Researcher: This site mixes arginines, acidic groups and exposed aromatic rings, so a binder has to negotiate charge while covering nonpolar surface. The target is a DUF4304 domain-containing protein from Micrococcales, and the binder is a 65-residue minibinder.

Target: MTENREIAKSIGAAFAVPLKAAGFRKRANSFNRRARDGMVHVVSIQLGPYERFGETVAPGSDLWGRFTVNLGVYVPDMGRLGSPRGSWVNEYNCQLRWRLGKVMPDGLDQWWDLRDRLSLEEVLSAVVDYAIPKLDSYPDADSVLAAYATEGHRAFGSIANRSVALDVADLHIARGDQASAEDLLRWYIDQLVSDREPHVPHQAYVREYLAERGMGHLDGPLR

Starting binder: MKIKISDLPKKSREILYKAIKKSIEIKEKLPGIAFKFLSDIDNMESKEDVDRVVFDAKELLKENA

Backbone model:
């Protein structure tokens, strides 16, 4: 599929105008901008699948010939996911992740037609009006902690779940706030052991997480 | 209601099973990524979640080929 890729390349070139003005650098269909505390803001264009019928997606979904826009915030002090290879951050590496449609006023996941010029103009306006301001609201690690305090794991995007607590605990540790990290981890462990049907592999992972950080004294409820 | 891998189209199932196998292979080196991917699979509830997880599976396979 070279036609869809060529159109996506021209869409990427159009995205570059407002994004470079906002301080992003471009690599292919992906954009990075440095923030404070080593954080990176990411905007990326995702094509629907190459096959015309979209057989690699959920039943009833046809994303061929469409694209969406992914947003991310990479927080290097959330160390359990490791570091990106090299200096470029892919949206997949980010701990905070959103689709553009979810940050727009309607709050709905959206895919746009590659070949619809009006859709491109609407998407570019949405990048300027919603994507950039969303990312601007995460200038540093304090802003991430504040968002978690207010919204819990929902601050990290629609697919995020309680295990975000492990990432936030890492951020507290990196900032020298061991007490907040341990309080959060006690809360998370209490949630896990209170599940009606405990998930043994998740509990095993958390025990390893604690041991690696010298916090094995917290794992009593997981035994 | 959570969506099971077994309810997905064949191609999506093949990609996800391959990525699960890869996650187990990289667990010793990148345990956080492996755990997050497997947790995301366990929590798929919408078509959007499935698309996101399948995309992440493809990226995981590409980055760890």
């Amino acid at each position: 599929m070279t036609e869809n890729r060529e159109i996506a390349k021209s869409i990427g070139a159009a995205f570059a105008v407002p994004l470079k003005a906002a301080g992003f650098r471009k690599r292919a269909n992906s954009f990075n901008r440095r923030a404070r505390d080593g954080m990176v803001h990411v905007v990326s264009i995702q094509l629907g699948p190459y096959e015309r019928f979209g057989e690699t997606v959920a039943p009833g979904s046809d994303l061929w010939g469409r694209f969406t826009v992914n947003l991310g915030v990479y927080v290097p002090d959330m160390g359990r996911l490791g570091s990106p290879r090299g200096s470029w951050v892919n949206e997949y590496n980010c701990q905070l992740r959103w689709r553009l449609g979810k940050v727009m006023p309607d709050g709905l996941d959206q895919w746009w037609d590659l070949r619809d010029r009006l859709s491109l103009e609407e998407v570019l306006s949405a990048v300027v009006d919603y994507a950039i301001p969303k990312l601007d609201s995460y200038p540093d690690a304090d802003s991430v902690l504040a968002a978690y305090a207010t919204e819990g794991h929902r601050a990290f995007g629609s697919i995020a779940n309680r295990s975000v607590a492990l990432d936030v605990a890492d951020l507290h540790i990196a900032r020298g706030d061991q007490a907040s990290a341990e309080d959060l981890l006690r809360w998370y462990i209490d949630q896990l052991v209170s599940d009606r049907e405990p998930h043994v592999p998740h509990q095993a992972y958390v025990r390893e997480y604690l041991a690696e950080r010298g916090m094995g004294h917290l794992d009593g409820p997981l035994r | 209601m959570k969506i099971k891998i077994s309810d997905l189209p064949k191609k999506s199932r093949e990609i996800l099973y391959k990525a699960i196998k890869k996650s187990i292979e990289i667990k010793e080196k990148l345990p956080g990524i492996a755990f997050k991917f497997l947790s995301d699979i366990d929590n798929m509830e919408s078509k959007e979640d499935v698309d996101r997880v399948v995309f992440d599976a493809k990226e995981l396979l590409k980055e760890n080929a």

Modeller: Every structure and binding effect here is computed, not measured. The binder's second helix lies along target Leu81, Asn161 and Tyr205, while its third crosses target Tyr92, Arg97 and Arg99. Each mutant is built on the reference, the best design so far.

Researcher: True or false: the K36N, D42T, N64S mutant binds less tightly than the reference.

Modeller: False; predicted binding is roughly equal, so the reference stays. Binder Asn36 trades packing on target Leu81 for a hydrogen bond to Arg80. Thr42 loses the hydrogen bond to target His199, and position 64 remains unengaged. Gains and losses may cancel.

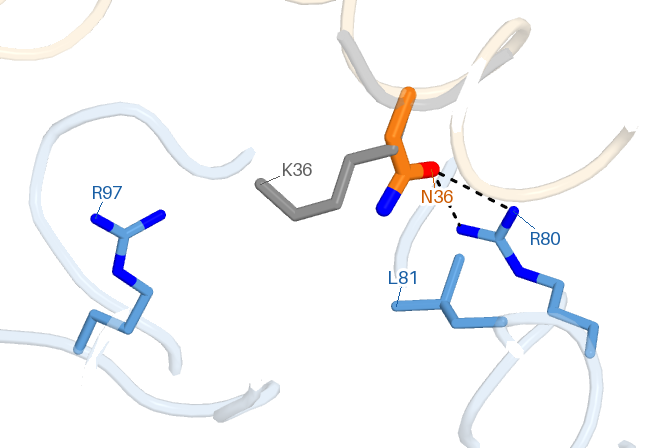
K36N beside target Arg80, Leu81 and Arg97, with the old side chain gray, the new one orange and target residues blue. Each close-up shows one of several predicted models, with close polar atoms joined by dashes; the description keeps to bonds found in a majority of the models.

Researcher: Is G32E, F35R, D56N an improvement or a regression?

Modeller: A large predicted regression, with no reliable pose. Binder Phe35 normally rests against target Leu166, His202 and Tyr205. A charged arginine may suit that largely nonpolar patch poorly, though the other replacements could contribute.

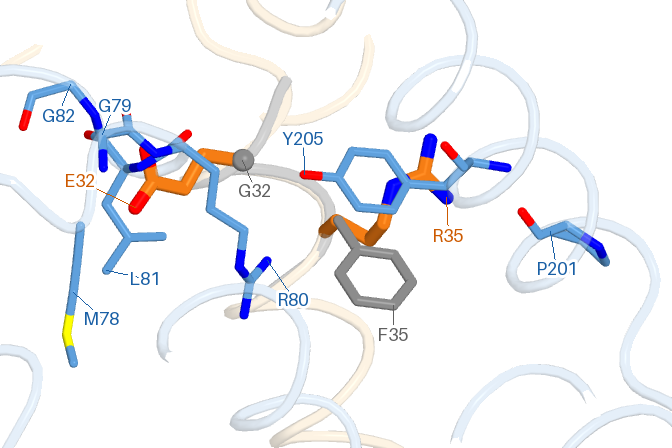
F35R and G32E overlaid on the earlier pose, near target Arg80, Leu81 and Tyr205.

Researcher: Do D51A, V53I and E59R strengthen or weaken the complex?

Modeller: They weaken it greatly in the prediction, leaving the placement uncertain. Binder Asp51 can no longer pair with target Arg99, and the glutamate against target Tyr92 becomes arginine. Adding net positive charge near the target's arginines is plausibly costly.

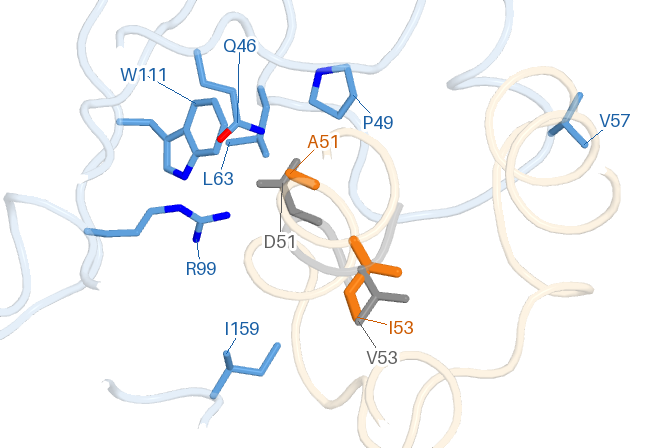
D51A and V53I near target Arg99, Trp111 and Ile159.

Researcher: True or false: G32W, F55Q, E63T binds less tightly.

Modeller: True, far less tightly by prediction, with no dependable pose. Binder Gly32 skims target Arg80 and Tyr205, where tryptophan may not fit. The ring against target Gln46 also disappears, so the cause is ambiguous.

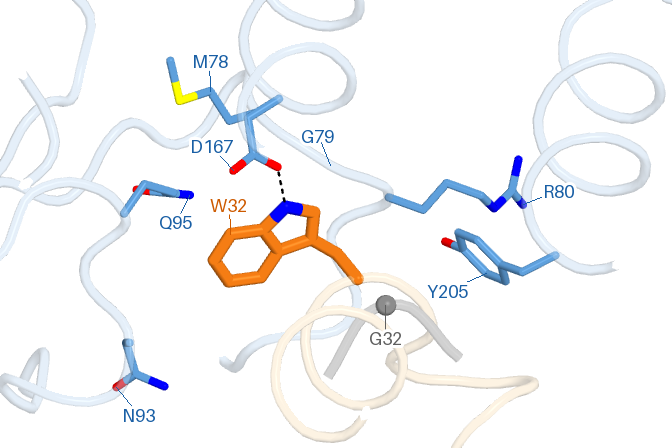
G32W near target Gly79, Arg80 and Tyr205.

Researcher: Is I33L, E48K, L60F a step forward or back?

Modeller: A long step back in predicted binding. Lysine at binder position 48 might be expected to suit target Asp109, yet no credible pose emerges. Reshaping the side chains beside target Leu81 and Tyr92 may matter, but the contacts don't settle it.

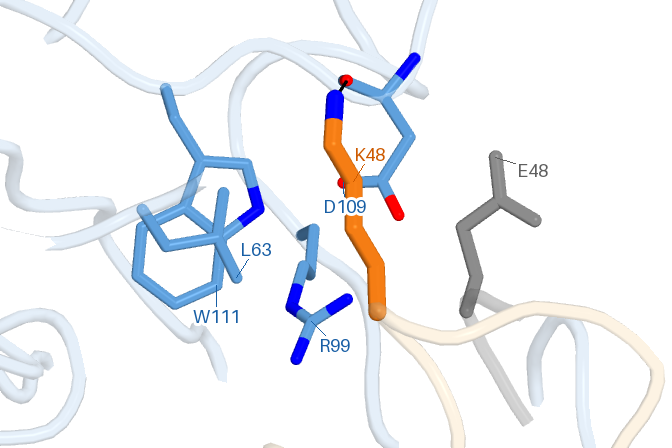
E48K near target Arg99, Asp109 and Trp111.

Researcher: Do R52W, D56W and K58T tighten or loosen the complex?

Modeller: They loosen it severely in the model, which finds no trustworthy arrangement. Binder Arg52 and Asp56 had salt bridges with target Glu91 and Arg97, respectively. Bulky tryptophans cannot supply those and may crowd the site.

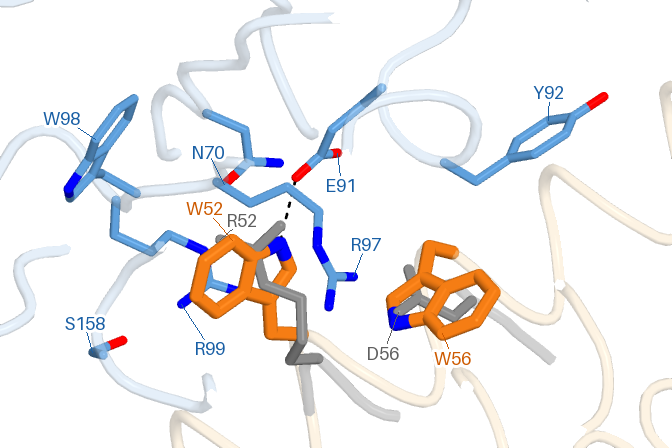
R52W and D56W near target Glu91, Tyr92 and Arg97.

Researcher: True or false: S39E, E48A, F55Y binds less tightly.

Modeller: False; it is predicted to bind more tightly and becomes the reference. Binder Glu39 keeps serine's hydrogen bond to target Asn161 and also reaches Ser163. Ala48 touches target Asp109 without the like charge, and Tyr55 keeps a ring on target Gln46. The credit cannot be divided among them.

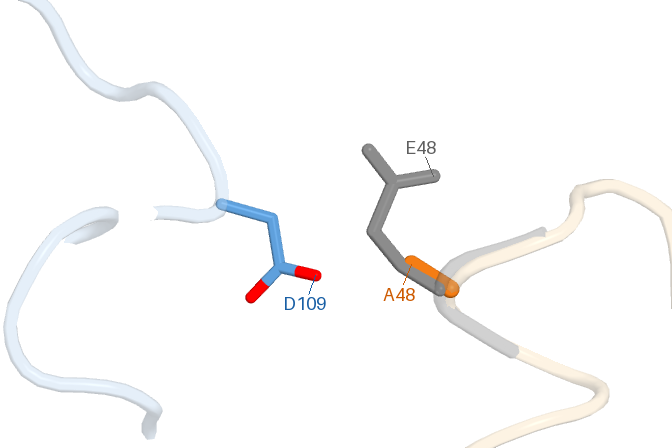
E48A beside target Asp109.

Researcher: Is P9I, F35T, E39Q an improvement or a regression?

Modeller: A major computed regression, without a convincing pose. Threonine is probably too small to replace binder Phe35 against target His202 and Tyr205. Position 39 also loses its charge, and a binder loop loses its proline.

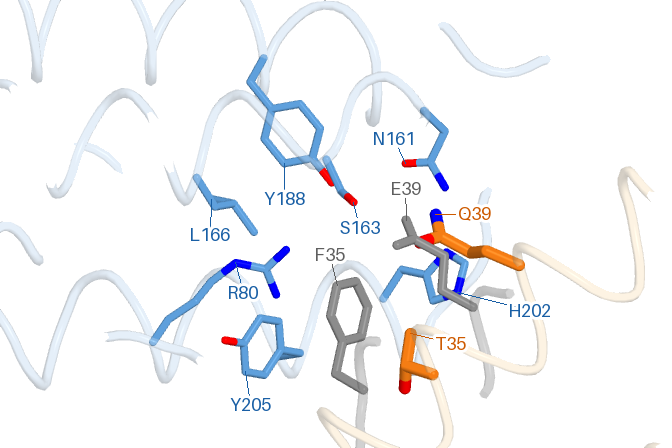
F35T and E39Q overlaid on the earlier pose, near target Asn161, His202 and Tyr205.

Researcher: Do A48S, L60M and E63Q strengthen or weaken binding?

Modeller: Neither, by prediction, so they are not kept. Binder Ser48 adds a hydrogen bond to target Asp109, but Glu39 loses its bond to target Asn161. Gln63 still lies against target Tyr92, and Met60 only grazes it.

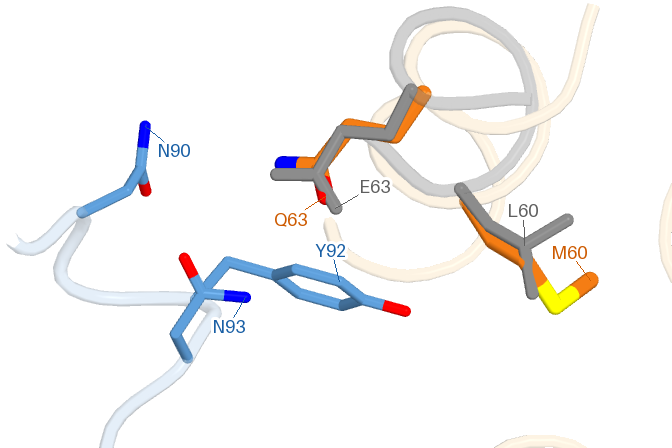
E63Q and L60M near target Asn90, Tyr92 and Asn93.

Researcher: True or false: K11E, E59M, L61I binds less tightly.

Modeller: False; modelled binding improves, making this the reference. Binder Glu11 gains contact with target Phe53, while Ile61 stays clear of the target. Met59 offers target Tyr92 a nonpolar partner, and binder Tyr55 now packs there too, with Glu63 adding a hydrogen bond. Better coverage of that ring may explain the gain.

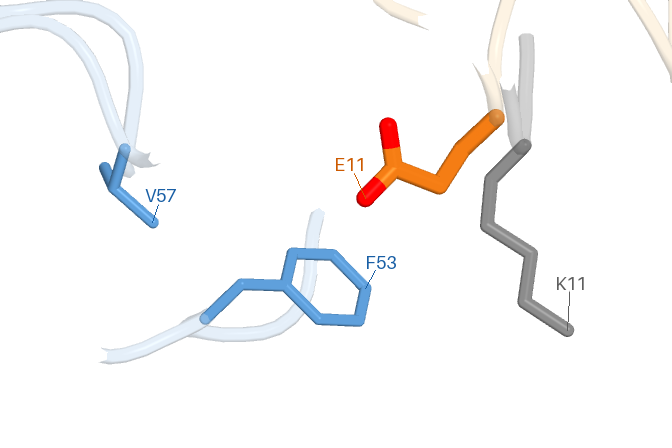
K11E near target Phe53 and Val57.

Researcher: Is L30R, A48E, D56N better or worse?

Modeller: Neither; it is predicted to be on par, and the reference stands. Binder Glu48 again faces target Asp109, perhaps offset by a salt bridge to Lys102. Asn56 holds target Arg97 by a hydrogen bond instead of a salt bridge, and Arg30 makes no lasting contact. Position 56 apparently can do without its charge here.

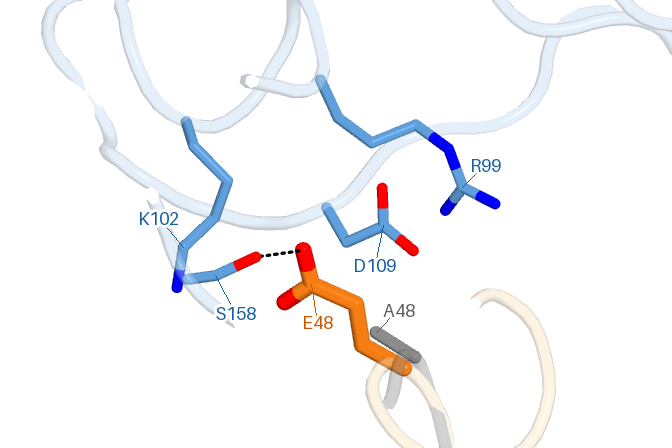
A48E near target Lys102, Asp109 and Ser158.

Researcher: Do E39D, N43S and D56A strengthen or weaken the complex?

Modeller: They weaken it sharply in the prediction. Binder Asp39 retains hydrogen bonds to target Asn161 and Ser163, and Ser43 gains one to Asn161. Ala56, however, lets go of target Arg97. Since asparagine was tolerated, losing that polar link is a likely contributor.

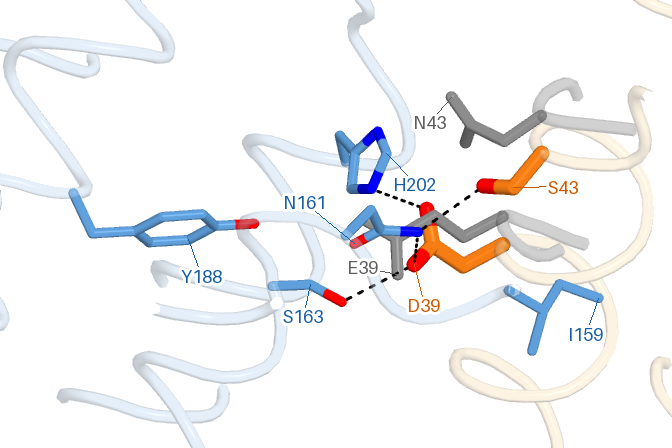
E39D and N43S near target Asn161, Ser163 and His202.

Researcher: True or false: F35Y, N43R, E63L binds less tightly.

Modeller: True, with a large predicted loss and no settled pose. The added hydroxyl at binder position 35 may not fit by target His202 and Tyr205. But Leu63 also cannot hydrogen-bond to target Tyr92, and Arg43 brings bulk near target Asn161.

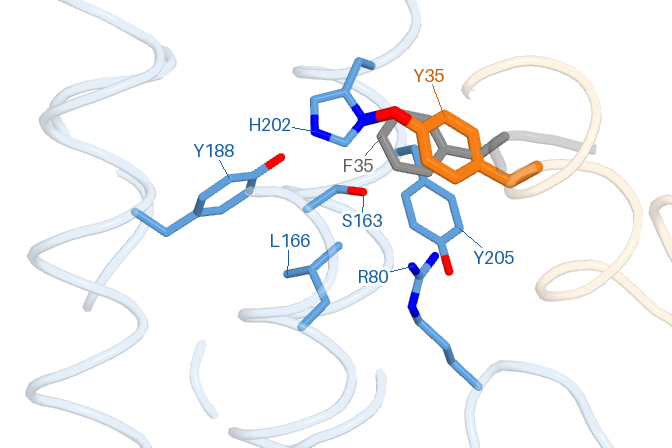
F35Y near target Leu166, His202 and Tyr205.

Researcher: Is E39D, D40F, K58L an improvement or a regression?

Modeller: A predicted regression. Binder Phe40 touches target Ile159, as aspartate did, and Leu58 swaps a hydrogen bond to the backbone of target Pro49 for packing on Tyr50. Asp39 keeps its hydrogen bonds but stops packing against target Asn161, suggesting that glutamate's extra length helps.

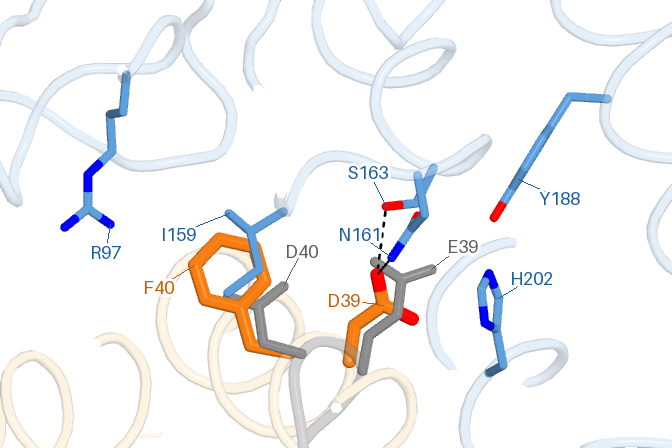
E39D and D40F near target Ile159, Asn161 and Ser163.

Researcher: Do D49E, V53T and Y55I tighten or loosen the complex?

Modeller: They loosen it greatly in the model, and the pose becomes unreliable. Isoleucine probably cannot span target Gln46 and Tyr92 as binder Tyr55 does. The other replacements both border target Ile159 and could share responsibility.

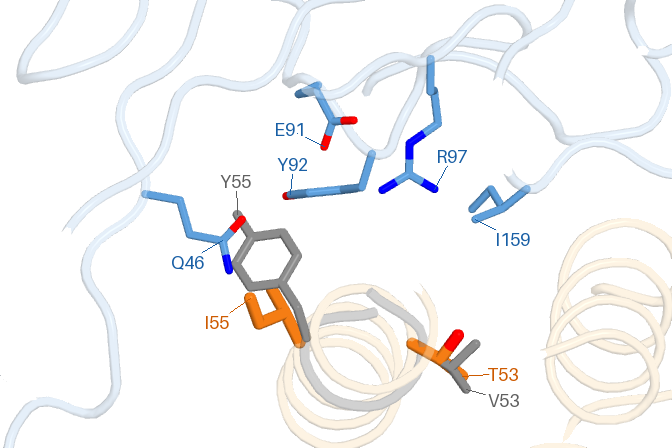
Y55I and V53T near target Gln46, Tyr92 and Ile159.

Researcher: True or false: D40F, R52E, M59Y binds less tightly.

Modeller: True; predicted binding falls steeply and the binder shifts. Glutamate might seem ideal near target Arg97 and Arg99, but binder Glu52 loses arginine's packing on Arg97 and only brushes Arg99. Phe40 and Tyr59 keep their target partners, Ile159 and Tyr92, while binder Tyr55 leaves Tyr92. Fit may matter more here than charge alone.

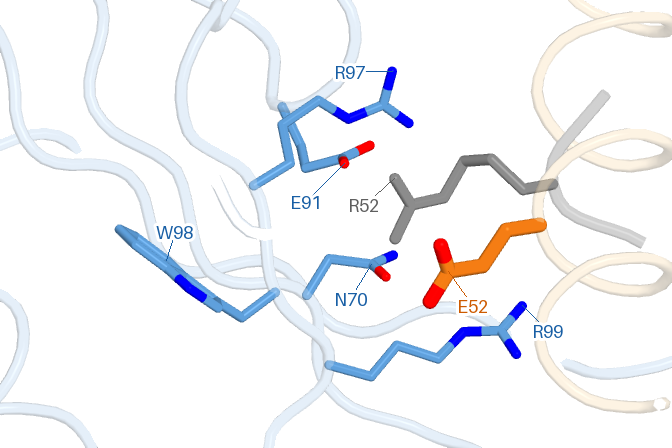
R52E near target Glu91, Arg97 and Arg99.

Researcher: Is I33A, K36A, K58W better or worse?

Modeller: Much worse by prediction, with no clear placement. Binder Ile33 and Lys36 both cover target Leu81, and alanines probably leave it exposed. Trp58 also gives up lysine's hydrogen bond to the backbone of target Pro49.

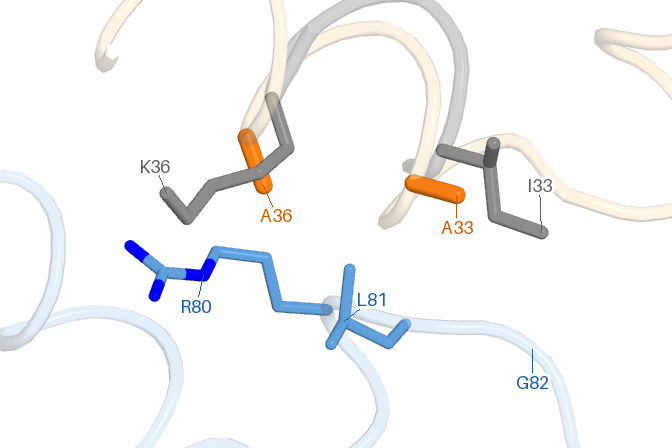
I33A and K36A near target Arg80, Leu81 and Gly82.

Researcher: Do K36M, D40N and E63T strengthen or weaken the complex?

Modeller: They are predicted to weaken it. Binder Met36 still covers target Leu81, and Asn40 adds a hydrogen bond to target Asn161. Thr63 touches target Tyr92 but loses the hydrogen bond, perhaps because it is too short.

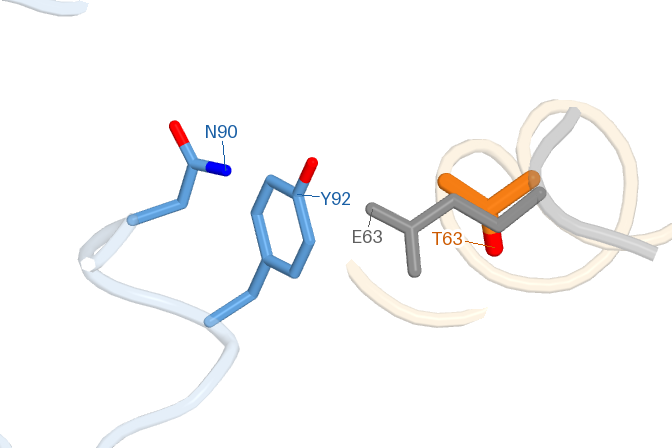
E63T near target Asn90 and Tyr92.

Researcher: Which design comes out best overall?

Modeller: The one carrying S39E, E48A, F55Y, K11E, E59M and L61I. Its predicted binding is far better than the starting binder's, and its interface is modelled with confidence.

Final binder: MKIKISDLPKESREILYKAIKKSIEIKEKLPGIAFKFLEDIDNMESKADVDRVVYDAKMLIKENA

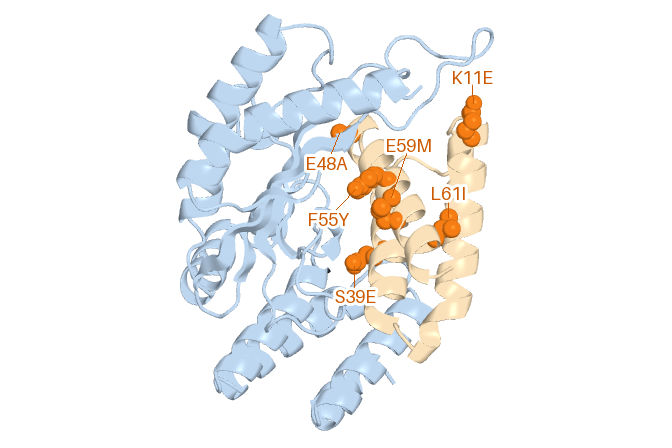
The final complex, with the target pale blue, the binder pale orange and side chains that differ from the start as orange spheres.

Researcher: What does this target want from a binder?

Modeller: Replacements came in groups, so individual preferences are inferred. On the binder's second helix, the predictions favor Phe35 against target His202 and Tyr205, enough bulk around positions 33 and 36 to cover target Leu81, and glutamate at 39 reaching target Asn161 and Ser163.

On the third helix, they favor an aromatic ring at 55, methionine at 59 and a long polar side chain at 63, all gathered around target Tyr92. Target Arg97 is best met by binder Arg52 and a polar partner at 56, either aspartate or asparagine. Position 48 accepts alanine, serine or glutamate.

They disfavor enlarging binder Gly32, replacing Phe35 or Arg52, shortening Glu39 to aspartate, removing the ring at 55, and putting a nonpolar side chain at 56.